# Mutating a minibinder against a phasin family protein

The target was a phasin family protein.

Target sequence: MTYSEQQLREANVNPATGLATDYLNLFNEAIMLFEMGMDMPDMAEELMDWQRRDYVSHFEKSGFEQKDVVVRAYQTAPDEVRAAFDDCCDKALDTFESSIQILLSSLETPVAHEELETRLAEMKELVTEMDSHIHGRVKPSETDAQSAVDALF

Starting minibinder: SSFIRRLFRRLMSDMYRFLRRGGWRAFLRRLREIYQEFSSRGPSPKERRFLRKLFRYFFWFAQQYERQLRRAKQ

Predicted complex (target, then binder):
């Protein structure tokens, strides 16, 4: 079954690549919890439930409402686009899994803060790389999350 | 502590719901509602600092998700 560009866009699929941006939520949740766990160790334990999932498994297990559209678009994406994206995702999954284990281990055996910061930066770069396979390189934007939160208080 | 973790899980659920339907501003209003509810309990300075950090991280995630959704529609 082939979906229209409008159906793809409604499922958050880029029609040019066949790739859905919602897969990045798996990684951004881990990034949020990783950075939070560095500041508030109690929150690091939330990462104990994080599990690597490949693209198709993520949408099938998450109960994503339009998973059939997303999975079909991925399966029919151009072979070279899908392969390059999958390779980037596999690197990200390996890096996230190992980095999370280091953070969790640091709760009992201290690790240099600089090493955790280096891993966090690498995790963020990998999300940027995956995003570029989905949508292309994004021009830098300046958003100060701390300033926005401070404005709430 | 279990309170902070329960609050985290509630915020995650609310974040996805509001970002999908109401966007960034609706989520920001939700954060203010939760803060006002928490503030009515008379939180300690330590509790305020933890809540501020928690909200900062949720704000960052919400910004990433909102940007992703905008790009998917272009």
């Amino acid at each position: 079954m082939t979906y229209s560009e409008q159906q793809l866009r409604e499922a958050n699929v880029n029609p040019a690549t066949g790739l859905a941006t919602d897969y990045l939520n798996l990684f951004n949740e881990a990034i949020m919890l990783f950075e939070m766990g560095m500041d508030m160790p109690d929150m690091a334990e939330e990462l104990m439930d994080w599990q690597r999932r490949d693209y198709v498994s993520h949408f099938e297990k998450s109960g994503f409402e339009q998973k059939d559209v997303v999975v079909r678009a991925y399966q029919t994406a151009p072979d070279e686009v899908r392969a390059a994206f999958d390779d980037c995702c596999d690197k990200a999954l390996d890096t996230f899994e190992s980095s999370i284990q280091i953070l969790l281990s640091s709760l009992e055996t201290p690790v240099a803060h600089e090493e955790l910061e280096t891993r966090l930066a690498e995790m963020k770069e990998l999300v940027t790389e995956m995003d570029s396979h989905i949508h292309g390189r994004v021009k830098p934007s300046e958003t100060d999350a701390q300033s926005a939160v401070d404005a709430l208080f | 502590s279990s309170f902070i973790r329960r609050l985290f899980r509630r915020l995650m659920s609310d974040m996805y719901r509001f970002l999908r339907r109401g966007g960034w501003r609706a989520f920001l209003r939700r954060l203010r509602e939760i803060y006002q509810e928490f503030s009515s309990r008379g939180p300690s300075p330590k509790e305020r600092r933890f809540l501020r950090k928690l909200f900062r991280y949720f704000f960052w995630f919400a910004q990433q998700y909102e940007r992703q959704l905008r790009r998917a529609k272009q």

Every structure and outcome described here came from a model's prediction of the interface, and none from a laboratory measurement.

## Round 1

With Phe8 to Tyr, Gln64 to Ile and Ala72 to Val, the design scored above the starting binder and became the parent. Tyr8, in the binder's first helix, kept the phenylalanine's place against target Met32, Leu33, Met36, Met43 and Glu46. In the third helix, Ile64 only grazed target Asn28, where glutamine had packed. Val72 added packing on target Val13 and Thr21 to alanine's contact with Asn12, and its backbone hydrogen-bonded to target Arg9. This fuller fit may have helped, though the mutations were not tested separately.

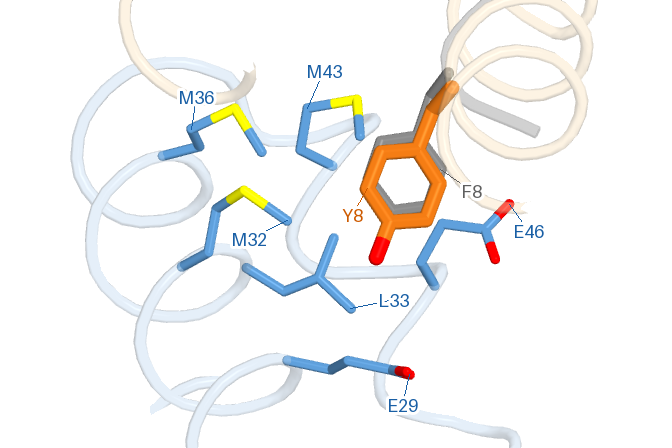
Phe8 to Tyr near target Met32, Leu33, Met36, Met43 and Glu46, with the old side chain gray, the new one orange and target residues blue. The close-ups each come from a single predicted structure, whose polar contacts are dashed; the description keeps to bonds found in a majority of the models.

## Round 2

Tyr16 to Arg and Tyr65 to Met weakened predicted binding, and the parent was kept. Binder Tyr16 had hydrogen-bonded to target Glu29, Tyr65 to target Asp22, and both had packed on target Asn25. Arg16 found no lasting partner despite its complementary charge, Met65 merely brushed Asp22, and the binder adopted a different pose.

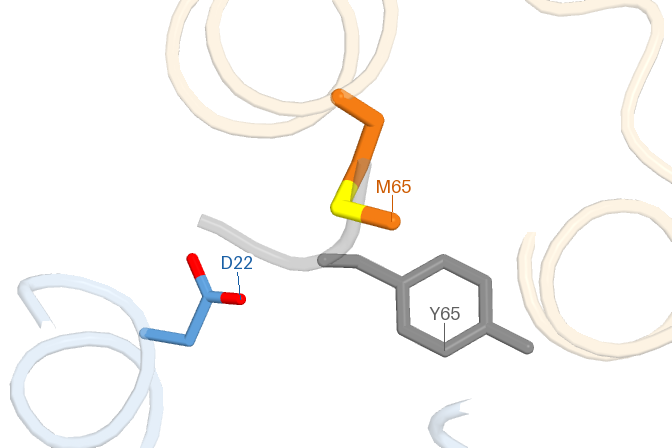
Tyr65 to Met beside target Asp22, with the old binder overlaid on the new pose.

## Round 3

Arg9 to Pro with Phe61 to Tyr scored far below the parent. Binder Arg9 had formed a salt bridge with target Glu46, and Phe61 had rested on target Asn28, Glu29 and Met32. The model could not place the variant reliably. Proline, which lacks the backbone NH that a helix needs, was a plausible cause, although it did not come alone.

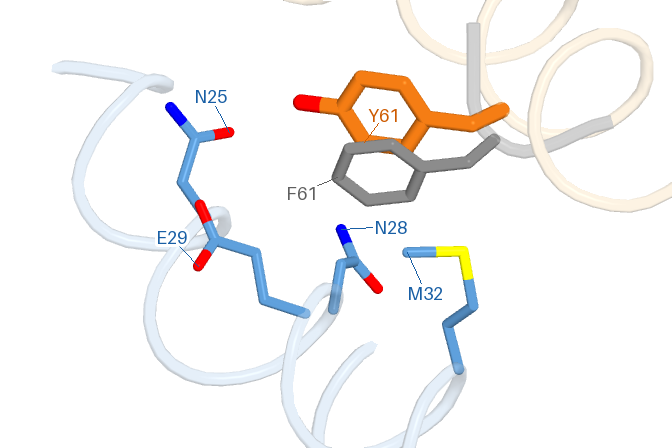
Phe61 to Tyr near target Asn25, Asn28, Glu29 and Met32, with the variant overlaid on the earlier pose.

## Round 4

Ile4 to Val, Phe61 to Tyr and Lys73 to Leu made binding less likely, by the model, and were dropped. Val4 skimmed target Met43 as isoleucine had, Tyr61 retained the phenylalanine's partners, and Leu73 settled against target Arg9, which lysine had only grazed. These contacts did not explain the decline.

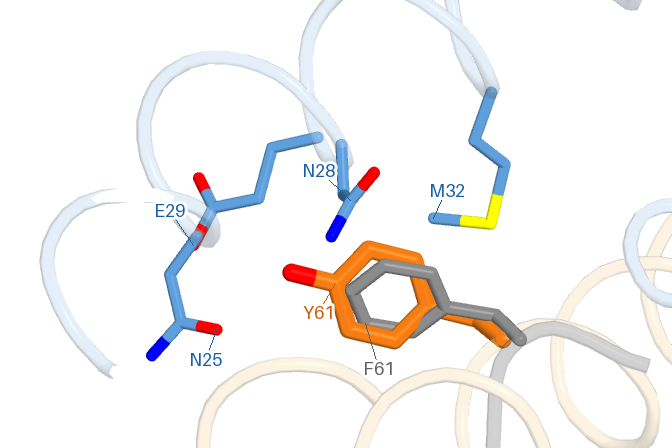
Phe61 to Tyr among target Asn25, Asn28, Glu29 and Met32.

## Round 5

On its own, Tyr65 to Met left predicted binding far weaker than the parent's. Methionine lost the hydrogen bond to target Asp22 and the packing on Asn25, making only glancing contact with Thr21 and Asp22. The pose shifted, and distant binder Arg5 lost its salt bridge to target Glu45. A rigid ring tipped with a hydroxyl appeared to suit this polar patch better than a flexible, nonpolar chain.

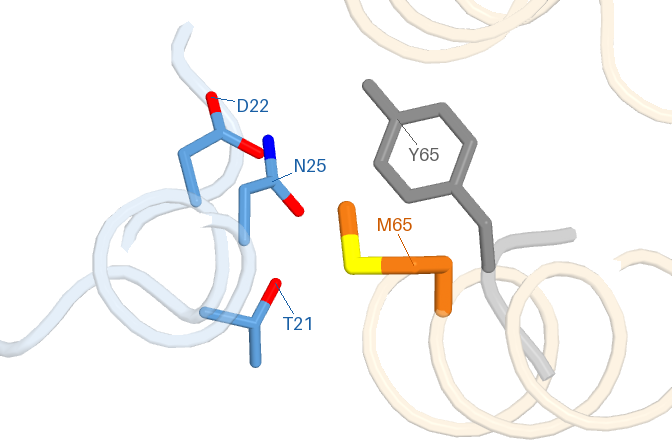
Tyr65 to Met near target Thr21, Asp22 and Asn25.

## Round 6

Ser1 to Ala, Tyr8 to Trp and Arg71 to Lys scored about level with the parent, which stayed in place. Ala1 gave up a backbone hydrogen bond to target Asp42. Trp8 still covered target Met32, Leu33, Met36 and Met43, but not Glu46. Lys71 preserved arginine's salt bridge to target Asp131 and packing on His135, and added Val138. Conserving aromatic bulk and positive charge may have been enough.

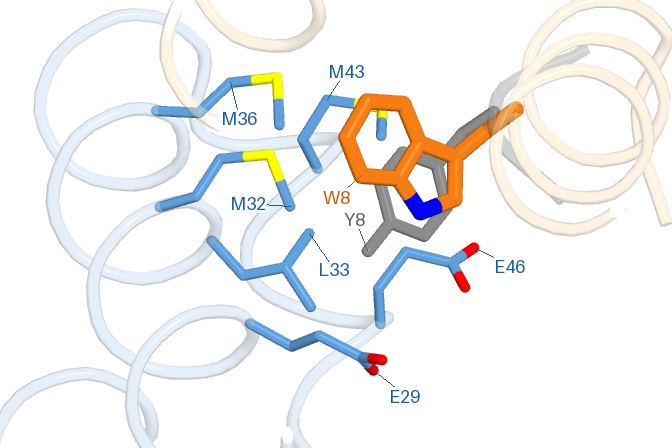
Tyr8 to Trp among target Met32, Leu33, Met36, Met43 and Glu46.

## Round 7

The model rated Tyr16 to Val with Phe61 to Leu much less likely to bind than the parent. Val16 lost tyrosine's hold on target Asn25 and Glu29, while Leu61 kept target Asn28 but let go of Glu29 and Met32. The pose changed. The smaller side chains probably could not span the surface that the rings had covered, though their separate effects were unknown.

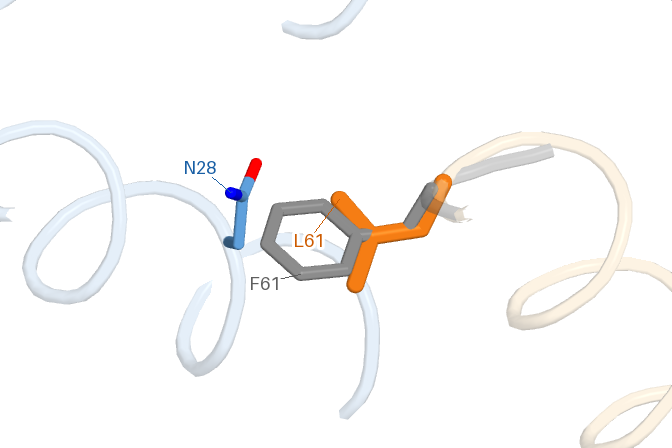
Phe61 to Leu beside target Asn28, with the old binder overlaid on the new pose.

## Round 8

Tyr57 to Ile left predicted binding essentially unchanged and was not carried forward. From the binder's third helix, isoleucine packed on target Met32, Glu35 and Met36 just as tyrosine had. Nonpolar bulk seemed sufficient here, without a ring or hydroxyl.

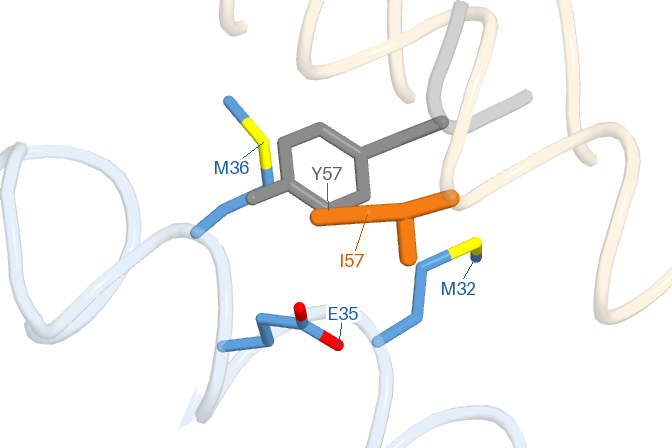
Tyr57 to Ile against target Met32, Glu35 and Met36.

## Round 9

Combining Tyr16 to Glu, Gln68 to Ser and Lys73 to Gln put the design far below the parent. Glu16 lost the hydrogen bond to target Glu29 and, in a shifted pose, lay against Phe64 and near the like charge of Asp22. Ser68 exchanged packing on target Thr21 for hydrogen bonds to Thr21 and Asp131, while Gln73 remained marginal beside target Arg9. Replacing a ring with an acid on this acidic surface was the likeliest liability.

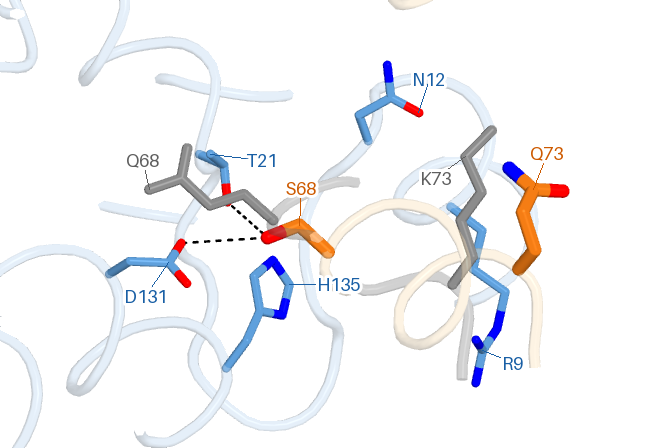
Gln68 to Ser and Lys73 to Gln near target Arg9, Asn12, Thr21, Asp131 and His135, with the old binder overlaid on the new pose.

## Round 10

Predicted binding fell sharply with Arg9 to Lys and Tyr65 to Lys, so neither was kept. Binder Lys9 maintained the salt bridge to target Glu46. Lys65 formed one with target Asp22, but the ring's packing on Asn25 vanished and the pose shifted. Charge pairing apparently could not replace the tyrosine, although Lys9 may have shared in the loss.

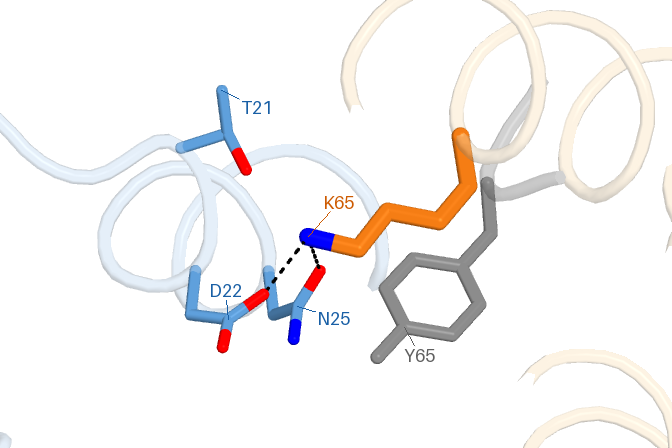
Tyr65 to Lys near target Thr21, Asp22 and Asn25.

## Round 11

Arg56 to His scored about the same as the parent and was set aside. Neither side chain held a persistent contact with the target in this background, which fitted the lack of effect.

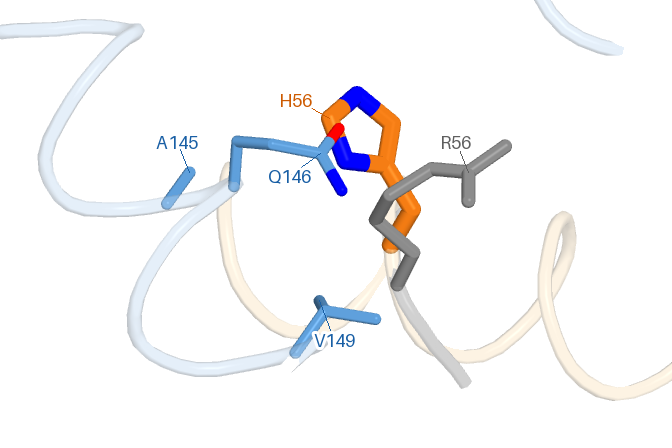
Arg56 to His near target Ala145, Gln146 and Val149.

## Round 12

Tyr8 to Phe with Arg67 to Glu was about as likely to bind as the parent, by the model, and did not replace it. Phe8 kept all the tyrosine's partners, suggesting that the hydroxyl mattered little. Glu67 brushed target Arg137 and Val138, where arginine had made no stable contact. The binder's second helix also picked up target Leu152 and Phe153, without evident benefit.

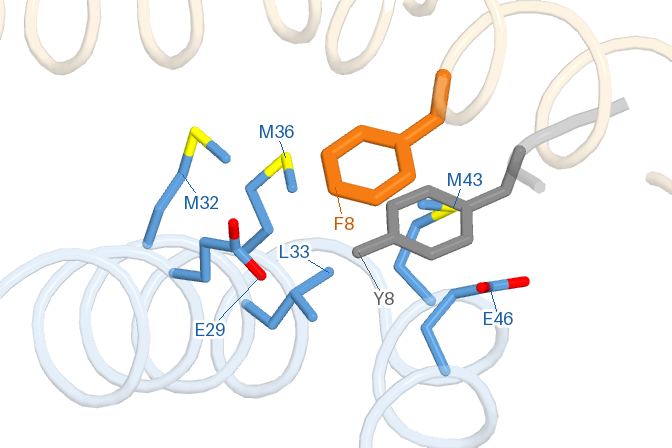
Tyr8 to Phe among target Met32, Leu33, Met36, Met43 and Glu46.

## Round 13

Arg5 to Tyr, Arg9 to Trp and Val72 to Asn together scored far below the parent. Binder Arg5 had formed salt bridges with target Glu45 and Glu46, binder Arg9 with Glu46, and Val72 had packed on target Asn12, Val13 and Thr21. No dependable pose emerged for the variant. Disturbing both ends of the interface at once may have been too much.

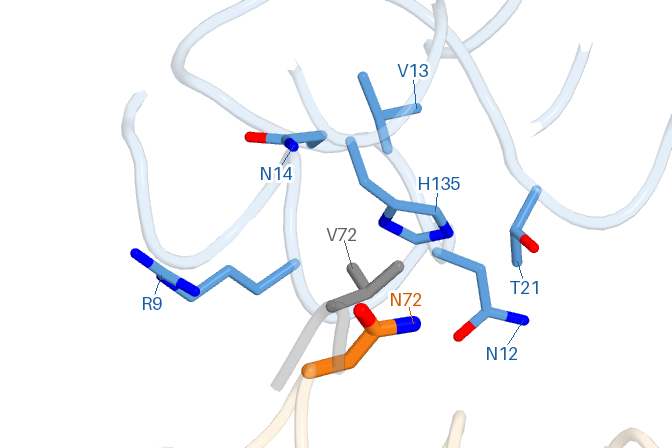
Val72 to Asn near target Arg9, Asn12, Val13 and Thr21, with the variant overlaid on the earlier pose.

## Round 14

Arg9 to His strengthened predicted binding, and this variant became the parent. The binder's salt bridge to target Glu46 gave way to a hydrogen bond and packing against the same residue. Farther off, hydrogen bonds lost in round 1 returned, from binder Tyr57 to target Asp39 and from binder Arg71 to the backbone of target Gly136. The compact, polar ring may have seated the helix better than the long arginine did.

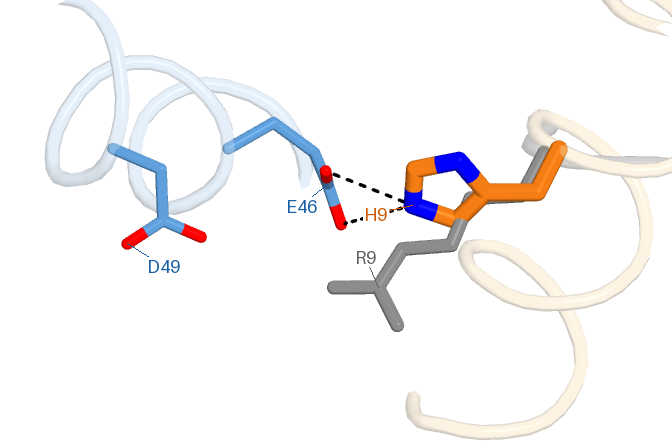
Arg9 to His near target Glu46 and Asp49.

## Round 15

By the model, Tyr65 to Gln was far less likely to bind than the parent. Tyrosine had hydrogen-bonded to target Asp22 and packed on Asp22 and Asn25; with glutamine, no trustworthy pose was found. Since glutamine can also donate hydrogen bonds, the result suggested that the ring's shape mattered too.

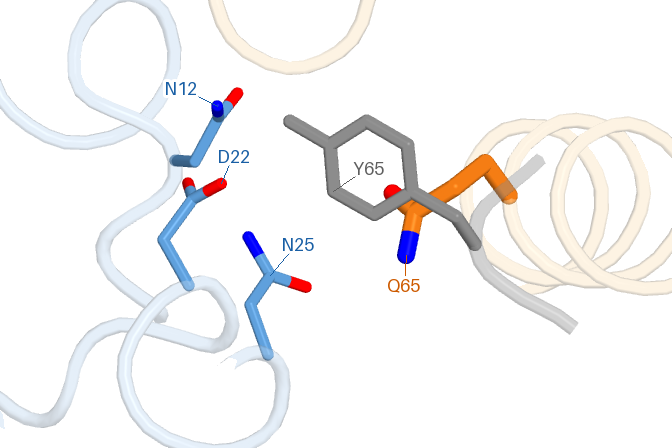
Tyr65 to Gln near target Asn12, Asp22 and Asn25, with the variant overlaid on the earlier pose.

## Round 16

Phe50 to Gln with Phe59 to Ala scored above the parent and took its place. Gln50 packed on target Met40, as phenylalanine had. Phe59 had made no steady contact, but Ala59 nestled against Ala145 and Val149 in the target's C-terminal helix. In the binder's second helix, Trp24 gained target Thr143 and Ala145, and Leu28 gained Ala148, while binder Tyr8 and Met12 lost target Met32. Removing the ring at 59 may have let the C-terminal helix approach, though Gln50 could also have contributed.

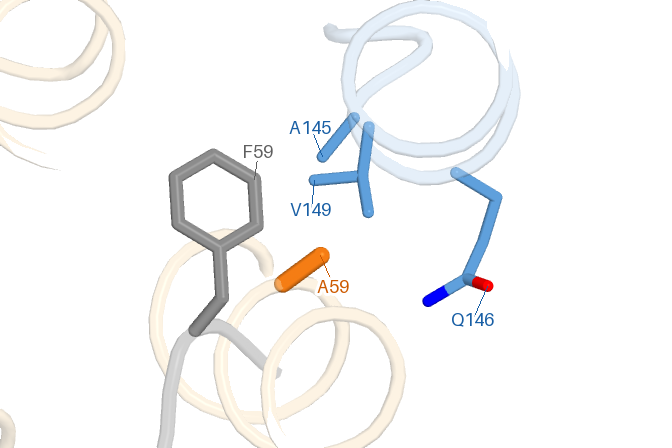
Phe59 to Ala beside target Ala145, Gln146 and Val149.

## Round 17

With Lys53 to Arg, Tyr57 to Ile and Tyr65 to Met, predicted binding was much weaker, and the parent stood. Arg53 traded lysine's salt bridge to target Asp39 and packing on Met40 for a hydrogen bond to the backbone of Glu35. Ile57 kept target Met32, Glu35 and Met36 but lost Met40. Met65 let go of target Asp22 and only skimmed Asn25. In an earlier parent Ile57 alone had been neutral and Met65 alone very costly, making Met65 the leading suspect.

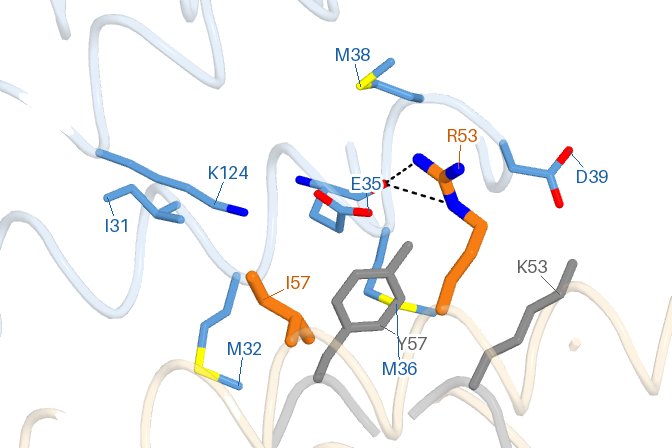
Tyr57 to Ile and Lys53 to Arg near target Met32, Glu35, Met36 and Asp39.

## Round 18

Trp60 to Thr with Tyr65 to Met scored below the parent and was discarded. Tryptophan had covered target Ile31 and Met32, whereas threonine lay against target Glu142. Met65 again lost the hydrogen bond to target Asp22, grazing only Asn25 and Asn28. Because that mutation had been damaging alone, the effect of Thr60 remained uncertain.

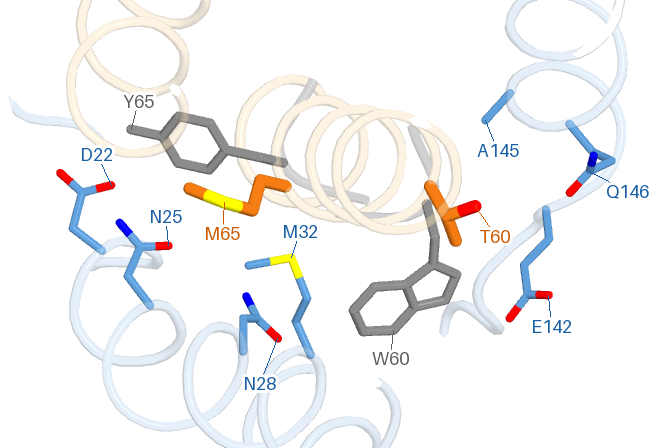
Trp60 to Thr and Tyr65 to Met near target Asp22, Asn25, Asn28, Met32 and Glu142.

## The final design and what the target wants

The best design was that of round 16, carrying Phe8 to Tyr, Arg9 to His, Phe50 to Gln, Phe59 to Ala, Gln64 to Ile and Ala72 to Val. It scored far above the starting binder, with a confidently predicted interface.

Final sequence: SSFIRRLYHRLMSDMYRFLRRGGWRAFLRRLREIYQEFSSRGPSPKERRQLRKLFRYFAWFAQIYERQLRRVKQ

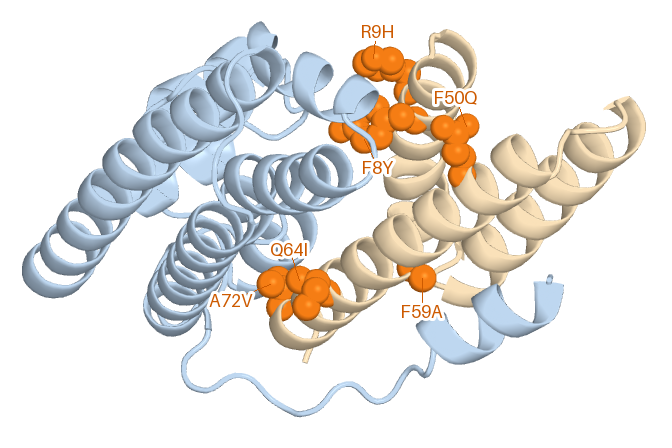
The final complex, with the target pale blue, the binder pale orange and side chains that differ from the start as orange spheres.

The predictions most clearly favored tyrosine at binder position 65, against target Asp22 and Asn25. They also supported keeping binder Tyr16 and Phe61 around target Glu29, although these were only mutated in combinations. The target's methionine-rich surface accepted Phe, Tyr or Trp at binder position 8, and Tyr or Ile at 57.

At one end, target Glu45 and Glu46 paired with binder Arg5, and histidine was favored over arginine at 9. At the other, target Asp131 took either Arg or Lys at binder position 71, beside the packing of Val72. The best design also had a small residue at 59, with binder Trp24, Leu28, Tyr35 and Phe55 lining the target's C-terminal stretch.

The predictions argued against trading the rings at binder positions 16, 61 and 65 for smaller or flexible side chains, even ones able to form a salt bridge. More tentatively, they disfavored an acid near target Asp22 and a proline within the binder's first helix.